Designing a minibinder for a bacterial putative 3-methyladenine DNA glycosylase

How can a small protein fit a surface that mixes positive charges with aromatic rings? The site on this target, a putative 3-methyladenine DNA glycosylase from bacteria, offers lysines, arginines and several tyrosines. A binder has to cover nonpolar surface while finding partners for the polar groups it takes away from water. All structures and binding outcomes here are predictions from modelled complexes, not measurements.

Target sequence: MILPQEFYFQDTKTVAKALLGKILHLKIGDHEQKARIVETEAYLGVDDPACHTFGGKNTSRVQSMYLDGGHSYVYLIYGMYHCLNVVTRTTEFPEAVLIRGVQPLEAIPHLMKKKDYKTNGPGKLCKYYGITKDHDGLRLWKKNSDLFIGEDEHEVKKSMIVSSPRIGVDYAGEAANWPLRYHLKNNLFVSRP

Starting minibinder, 63 residues: GPSAAELERRMRLVHAKYKNDPKVMDALIQFADDHPQQEGKMTAEEAAAALDDHGLLDYVLAQ

This is the structural model for those sequences.
């Protein structure tokens, strides 16, 4: 069942946790693929020094963050890798959830070699699925989108969620310690357990 | 070994030179995944550190 746009208008931390266990649907090229979201980070907008929109920054790079919740925001890092984000709340609150790790639904983790995990990191998963800036600003609540998010019968209980500091945001001072990274306990597709 | 200027030049070109070497590329993308909010290009120091963390710096410099 596809998540409605209203799901994305919630508080960004709530969306980041609730996305755990949800299904990312990828219709890129001639292939349709599904992956379970297992690791997320919340970026809290204008008051978050780790966020691209800190202080109200509104450059061409971050334009999608100023869309209503439910849009994708895809950006390039280091000139060669992409990161996929889910925009949350309304246009007045340019906040987002970074997707850090996904488990392909066809994966059988105990049969895979550790080196073959291609989706246990934000750049890795984008490279594996072919997510690029062409996928920026898509409507994640629409089945005709190349990317959309839904759910199945898989239940994620609060006890399965680990909260920890975000990765790689030491430049953000005290905000680097905020427990805004969420992941499923004991999942092999989490980038940093 | 290479001069500091030559090291910097090699590291700036490492992605292009090793695009088909999965060990080198895996080290570089892992570094990127550990810094997902970075603006700008990977510096020579960052690339060298990433390779060194994976035991690949001497390998790349020996080429």
């Amino acid at each position: 069942m596809i998540l409605p746009q209203e799901f994305y208008f919630q508080d960004t931390k709530t969306v980041a946790k609730a996305l755990l266990g949800k299904i990312l649907h990828l219709k890129i090229g001639d292939h349709e693929q599904k992956a379970r979201i297992v690791e997320t980070e919340a970026y809290l907008g204008v008051d978050d020094p780790a966020c691209h929109t800190f202080g109200g920054k509104n450059t061409s790079r971050v334009q999608s963050m100023y869309l209503d919740g439910g849009h994708s925001y895809v950006y390039l890092i280091y000139g060669m890798y992409h990161c996929l984000n889910v925009v949350t709340r309304t246009t007045e609150f340019p906040e987002a959830v970074l997707i850090r790790g996904v488990q392909p639904l066809e994966a059988i983790p105990h049969l895979m070699k550790k080196k073959d995990y291609k989706t246990n990191g934000p750049g890795k998963l984008c490279k594996y699925y072919g997510i690029t800036k062409d996928h920026d600003g898509l409507r994640l609540w629409k089945k005709n989108s190349d990317l959309f998010i839904g759910e199945d019968e898989h239940e994620v209980k609060k006890s399965m969620i680990v909260s920890s500091p975000r990765i790689g945001v030491d430049y953000a001072g005290e905000a680097a310690n905020w427990p805004l990274r969420y992941h499923l306990k004991n999942n092999l597709f989490v980038s940093r357990p | 070994g290479p001069s500091a200027a030559e090291l910097e030049r090699r590291m700036r070109l490492v992605h292009a030179k090793y695009k088909n070497d999965p060990k080198v590329m895996d080290a570089l993308i892992q570094f990127a995944d550990d810094h997902p909010q970075q603006e700008g290009k990977m510096t020579a120091e960052e690339a060298a550190a990433a390779l060194d963390d994976h035991g690949l710096l001497d390998y790349v410099l020996a080429q």

The binder initially meets the target mainly through its second helix and the following loop. Each candidate edits the template, meaning the best design so far, and edited positions always belong to the binder.

Problem: How does Pro22→Glu + Met25→Gln + Gln37→Arg compare with the starting design?

Solution: Computed binding goes up, and this candidate becomes the template. In the loop, Arg37 keeps glutamine's packing against target Tyr43 and His52 and extends it to Tyr75 and Tyr171, as a long side chain with a flat tip can. On the second helix, Glu22 gains a salt bridge to target Lys118, while position 25 remains peripheral. No edit can be credited alone.

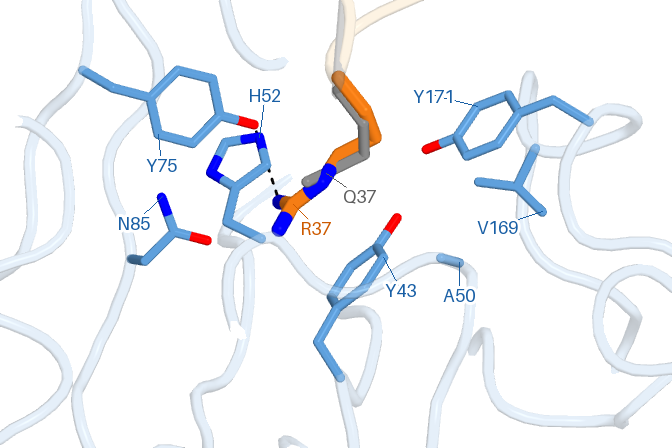
Gln37→Arg, with the old side chain gray, the new one orange, and target residues including Tyr43, His52, Tyr75 and Tyr171 blue. In every panel, a dashed line is a polar contact in that particular model; the discussion ignores those that don't recur across predictions.

Problem: What follows from Glu46→Gln + Asp52→Glu in the third helix?

Solution: The pair brings a predicted gain and is carried forward. Position 46 only grazes target Tyr78 before and after, and binder position 52 has no lasting contact, so the contacts do not explain the gain.

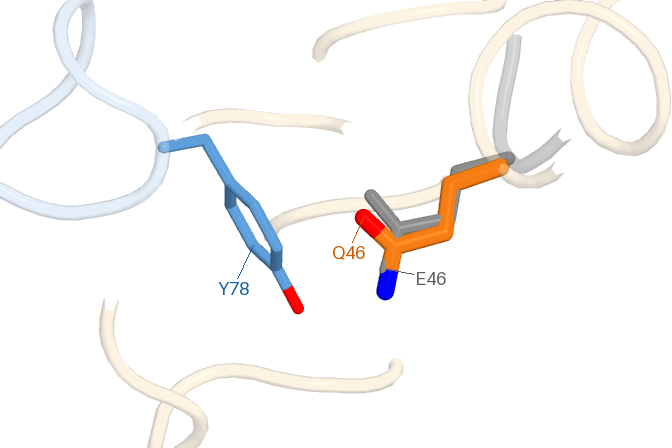
Glu46→Gln with target Tyr78.

Problem: What does the loop edit Gln38→Arg do?

Solution: It is predicted to be neutral, and the template stays. Gln38 rests against target Tyr171, whereas arginine lies against target Tyr78, and binder Arg37 also leaves Tyr171. The exchanged ring contacts may roughly balance.

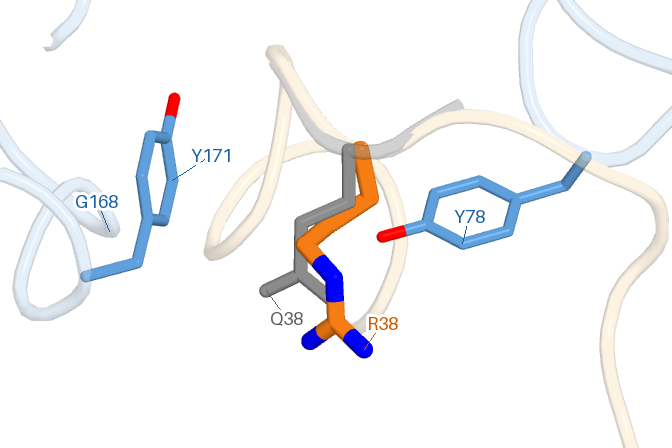
Gln38→Arg with target Tyr78, Gly168 and Tyr171.

Problem: How does the charge reversal Arg37→Glu fare?

Solution: Computed binding is about the same, so Arg37 remains. Glutamate retains packing with target Tyr171 but gives up Tyr43, His52, Tyr75 and Asn85. New contacts elsewhere, including a salt bridge from binder Asp26 to target Lys118, may compensate.

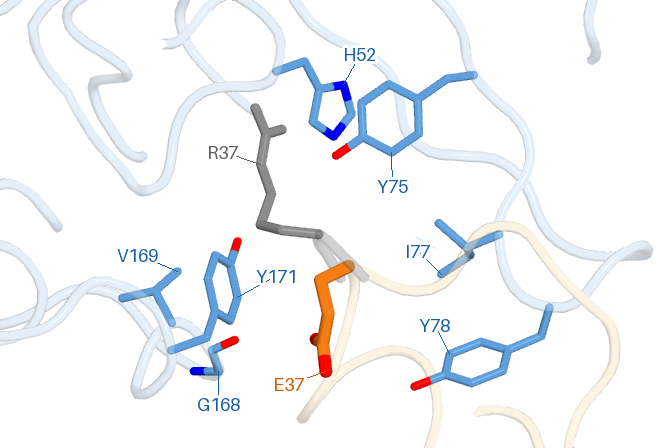
Arg37→Glu with target His52, Tyr75 and Tyr171.

Problem: What is the effect of Lys41→Arg in the loop?

Solution: No real change is predicted, and the edit is set aside. Either positive side chain only brushes target Tyr78 and Gly79, which probably leaves little to distinguish them.

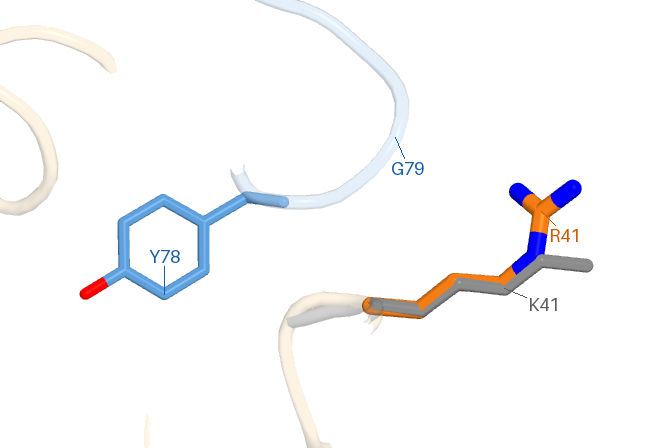
Lys41→Arg with target Tyr78 and Gly79.

Problem: What happens with Asp33→Arg + Met42→Gln?

Solution: A large loss is predicted, and the template stands. Asp33, on the second helix, hydrogen-bonds to the backbone of target Gly123 and Lys124 near the start of a helix, where free NH groups typically welcome a negative charge. Arginine loses these bonds and approaches the positive target Arg192. In the loop, Gln42 drops methionine's contact with target Tyr78, so both edits may contribute.

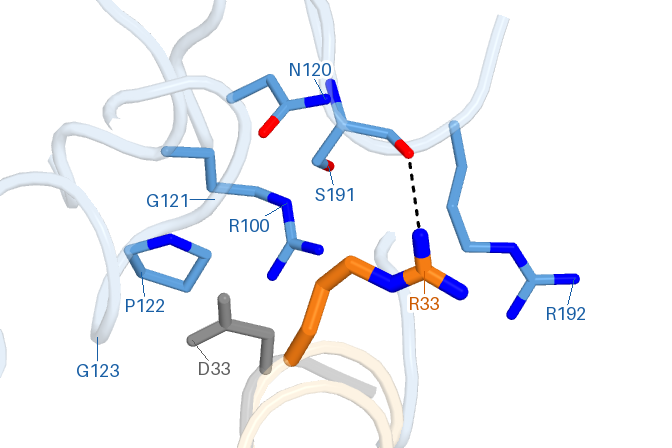
Asp33→Arg with target Arg100, Gly123, Ser191 and Arg192.

Problem: How does the loop respond to Pro36→Gly + Arg37→Gln?

Solution: The modelled interaction holds steady, and neither edit is kept. Gly36 loses proline's packing against target Leu98, and its backbone hydrogen bond moves from target Tyr75 to Tyr78. Gln37 covers less aromatic surface than arginine but hydrogen-bonds to target His52 and Tyr75, suggesting that the loop has several workable arrangements.

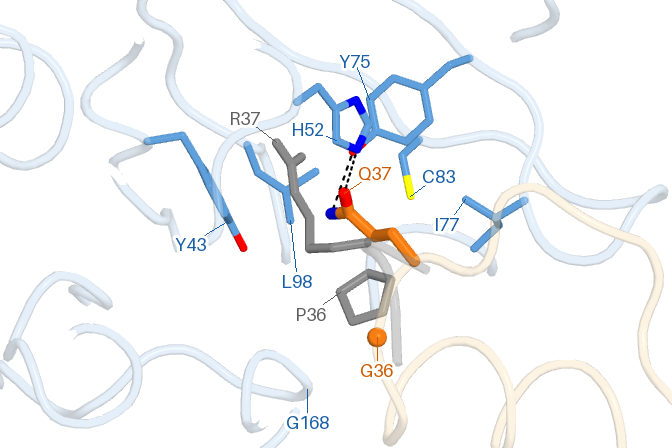
Pro36→Gly + Arg37→Gln with target His52, Tyr75, Ile77 and Leu98.

Problem: What comes of Glu22→His + Asp26→Glu + Asp33→Tyr along the second helix?

Solution: Computed binding falls sharply, and the candidate is dropped. It cannot be placed reliably on the target, so its contacts are unknown. Removing the charge that paired with target Lys118 could matter, as could putting a bulky ring where Asp33 met the target backbone.

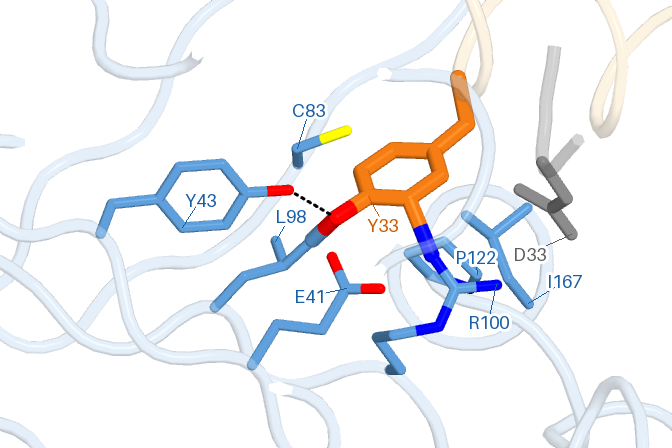
Asp33→Tyr with target Tyr43, Leu98, Arg100 and Pro122.

Problem: Where does Glu22→Leu + Asp34→Asn + Lys41→Arg leave the design?

Solution: The combination is predicted to be neutral, leaving the template unchanged. Leu22 gives up the salt bridge to target Lys118, Asn34 gives up the one to target Arg192, and position 41 stays marginal. These charge pairs appear dispensable, perhaps because water competes well for them.

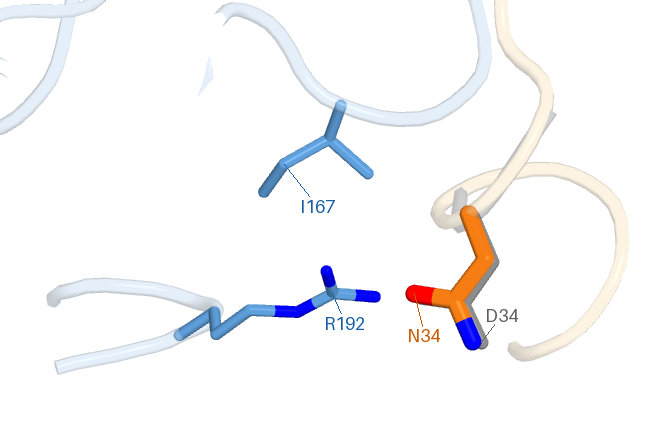
Asp34→Asn with target Ile167 and Arg192.

Problem: What does Asp26→Val do on the second helix?

Solution: Computed binding hardly moves, and Asp26 is retained. Aspartate only skims target Lys118 and valine finds no consistent partner, so little seems to be at stake.

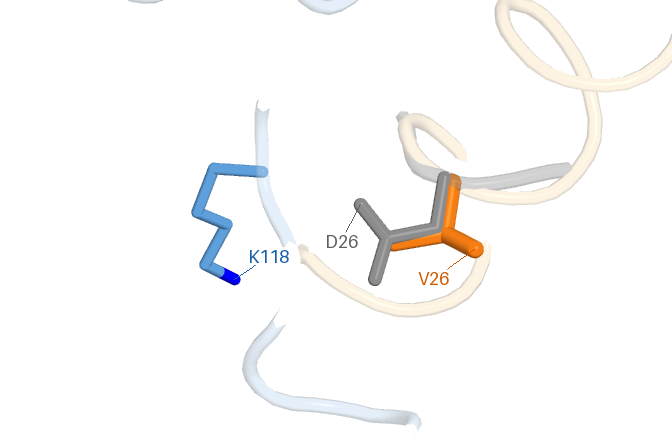
Asp26→Val with target Lys118.

Problem: How does the loop edit Glu39→Pro turn out?

Solution: It is expected to help and enters the template. Proline gives up salt bridges to target Lys57 and Arg61 and sets its ring against Tyr78. Binder Gly40 and Met42 leave that tyrosine, but Glu8 and Met11 of the first helix now reach it, with Met11 also meeting target Met80. The new packing plausibly outweighs the lost charge pairs.

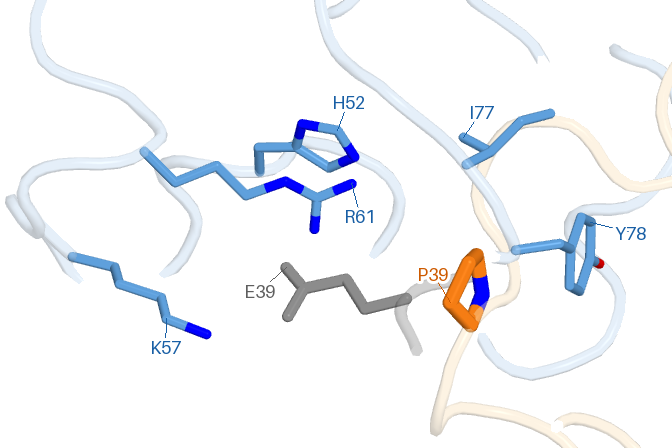
Glu39→Pro with target Lys57, Arg61 and Tyr78.

Problem: What results from His35→Met + Pro39→Glu?

Solution: The modelled interaction gets stronger, making this the template. His35 offered target Tyr78 a backbone hydrogen bond, whereas Met35 packs against it. Glu39 regains its salt bridge to target Arg61, lies against Ile77 and Tyr78, and hydrogen-bonds to the Tyr78 backbone. Only Met35 distinguishes this sequence from the template before Glu39→Pro, which suggests that a flexible nonpolar side chain suits this loop position.

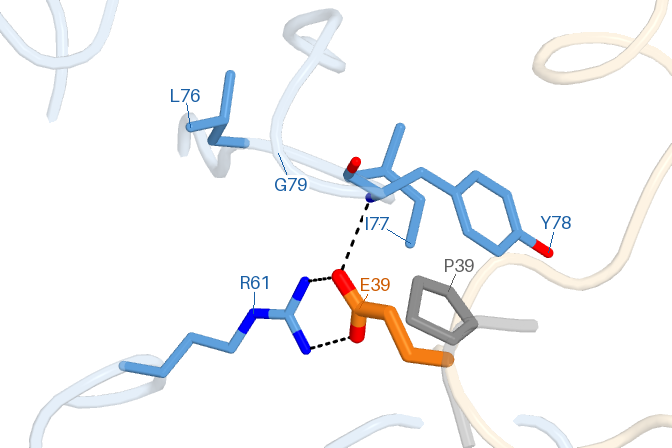
Pro39→Glu with target Arg61, Ile77 and Tyr78.

Problem: How does Leu28→Met + Arg37→Tyr compare?

Solution: It is predicted to be deleterious and is not adopted. In the template, Arg37 now bonds through its backbone to target His52 and sits near the like-charged Arg100. Tyrosine instead nestles among target Tyr43, His52, Tyr75 and Tyr171. However, Met28 on the second helix loses leucine's contact with target Tyr81, and binder Met35 and Pro36 lose theirs with target Tyr78, which may cost more than the new ring gains.

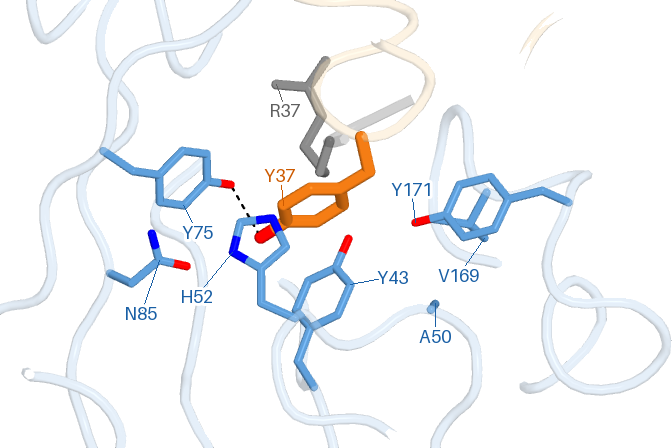
Arg37→Tyr with target Tyr43, His52, Tyr75 and Tyr171.

Problem: What is the outcome of Met11→Lys + Asp33→Ala?

Solution: The predicted loss is large, so the template is unchanged. No trustworthy arrangement of the complex emerges. Alanine cannot accept aspartate's hydrogen bonds from the target backbone, and lysine puts a charge where Met11 lay against target Tyr78 and Met80. Either could be responsible.

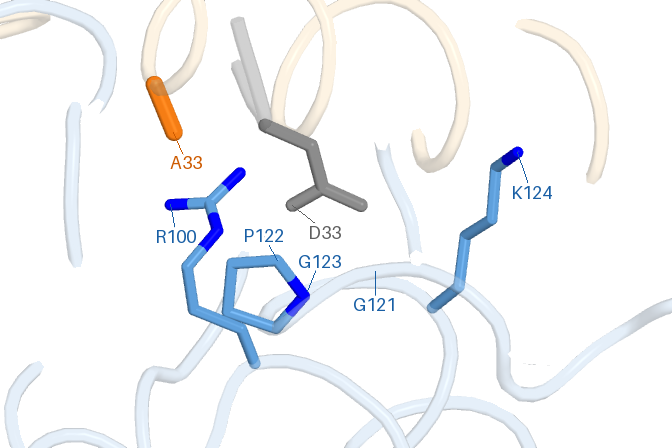
Asp33→Ala, with the variant laid onto the earlier design's pose, beside target Arg100, Gly123 and Lys124.

Problem: What does Asp33→Tyr + Gln38→Ile + Glu39→Trp bring?

Solution: It is expected to hurt badly and is discarded. Its placement is too uncertain to read contacts from. The edits remove polar groups that engaged the target at Gly123 and Lys124, at Tyr171, and at Arg61, respectively, and nonpolar bulk presumably cannot replace them.

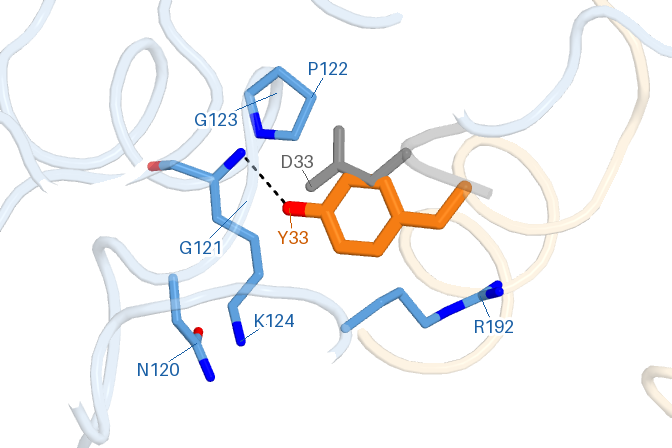
Asp33→Tyr with target Pro122, Gly123, Lys124 and Arg192.

Problem: How does Met35→His + Glu39→Ser fare in the loop?

Solution: The modelled interaction gets much weaker, and the template stays. His35 trades packing against target Tyr78 for a backbone hydrogen bond. The short, uncharged Ser39 touches target Arg61 without a salt bridge, and binder Glu8 and Met11 lose their packing too. Binder Phe31 and Ala32 return to Tyr78, but apparently do not make up the difference.

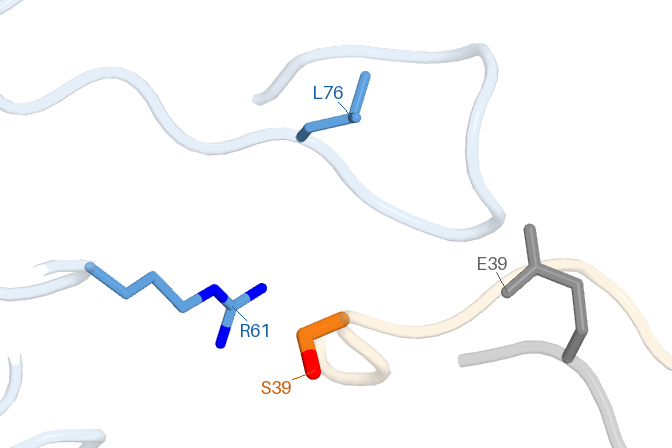
Glu39→Ser, with the old binder laid onto the new pose, beside target Arg61 and Leu76.

Problem: What follows from Asp26→Ala + Arg37→Phe + Gln38→Ser?

Solution: Computed binding goes down, and the edits are left behind. Phe37 settles against target Tyr43, His52, Tyr75 and Leu98, Ser38 leaves target His52 and bonds to the Gly168 backbone, and Ala26 has no stable partner. Meanwhile, binder Met35 stops packing against target Tyr78, and binder His15 leaves target Tyr81. Again, a ring at position 37 comes with losses elsewhere, though its own effect is not isolated.

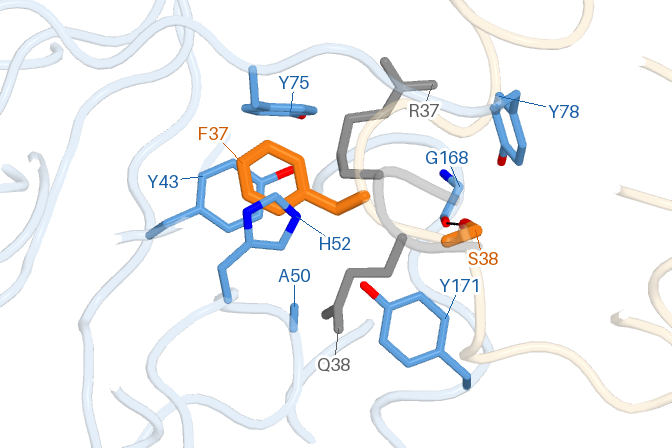
Arg37→Phe + Gln38→Ser with target Tyr43, His52, Tyr75, Gly168 and Tyr171.

Problem: What happens with Gln30→Asp + Asp33→Asn on the second helix?

Solution: The pair is predicted to be strongly deleterious and is not kept. Asn33 still fits against target Gly121 and Pro122 and bonds to Gly123, but the hydrogen bonds to Arg100 and the Lys124 backbone disappear. Asp30 also loses glutamine's hydrogen bond to target Lys124. Because asparagine nearly matches aspartate in shape, charge may matter at position 33, although Asp30 could share the blame.

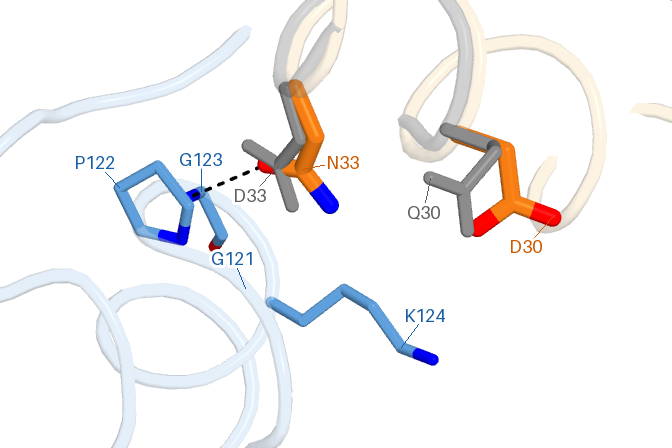
Gln30→Asp + Asp33→Asn with target Gly121, Pro122, Gly123 and Lys124.

The best design overall is the candidate made by His35→Met + Pro39→Glu, with a large predicted gain over the start and a confidently modelled interface. In total it carries Pro22→Glu + Met25→Gln + His35→Met + Gln37→Arg + Glu46→Gln + Asp52→Glu.

Final sequence: GPSAAELERRMRLVHAKYKNDEKVQDALIQFADDMPRQEGKMTAEQAAAALEDHGLLDYVLAQ

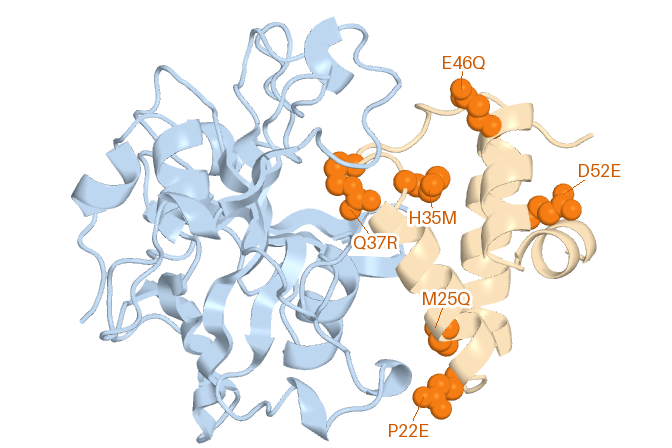
The whole final complex, with the target pale blue, the binder pale orange, and side chains that differ from the start as orange spheres.

The predictions favor a small, negative side chain at binder position 33, facing the backbone of target Gly123 and Lys124, with Ile29 and Gln30 making contact alongside. Every candidate that replaces Asp33 shows a large predicted loss, although each also carries other edits.

They also favor packing around target Tyr78, Met80 and Tyr81, supplied by a flexible nonpolar Met35 together with binder Met11, His15 and Leu28. At position 39, proline is preferred to glutamate alongside His35, but the best combination pairs Met35 with a glutamate that reaches both target Arg61 and Tyr78.

Binder positions 22, 26, 34 and 41 appear tolerant, and in an earlier template position 37 accepts arginine, glutamine or glutamate. The changes to avoid, on these predictions, are replacing Asp33, giving up Met35 and Glu39 together, and gaining aromatic contacts at position 37 while Met35 loses its packing against target Tyr78.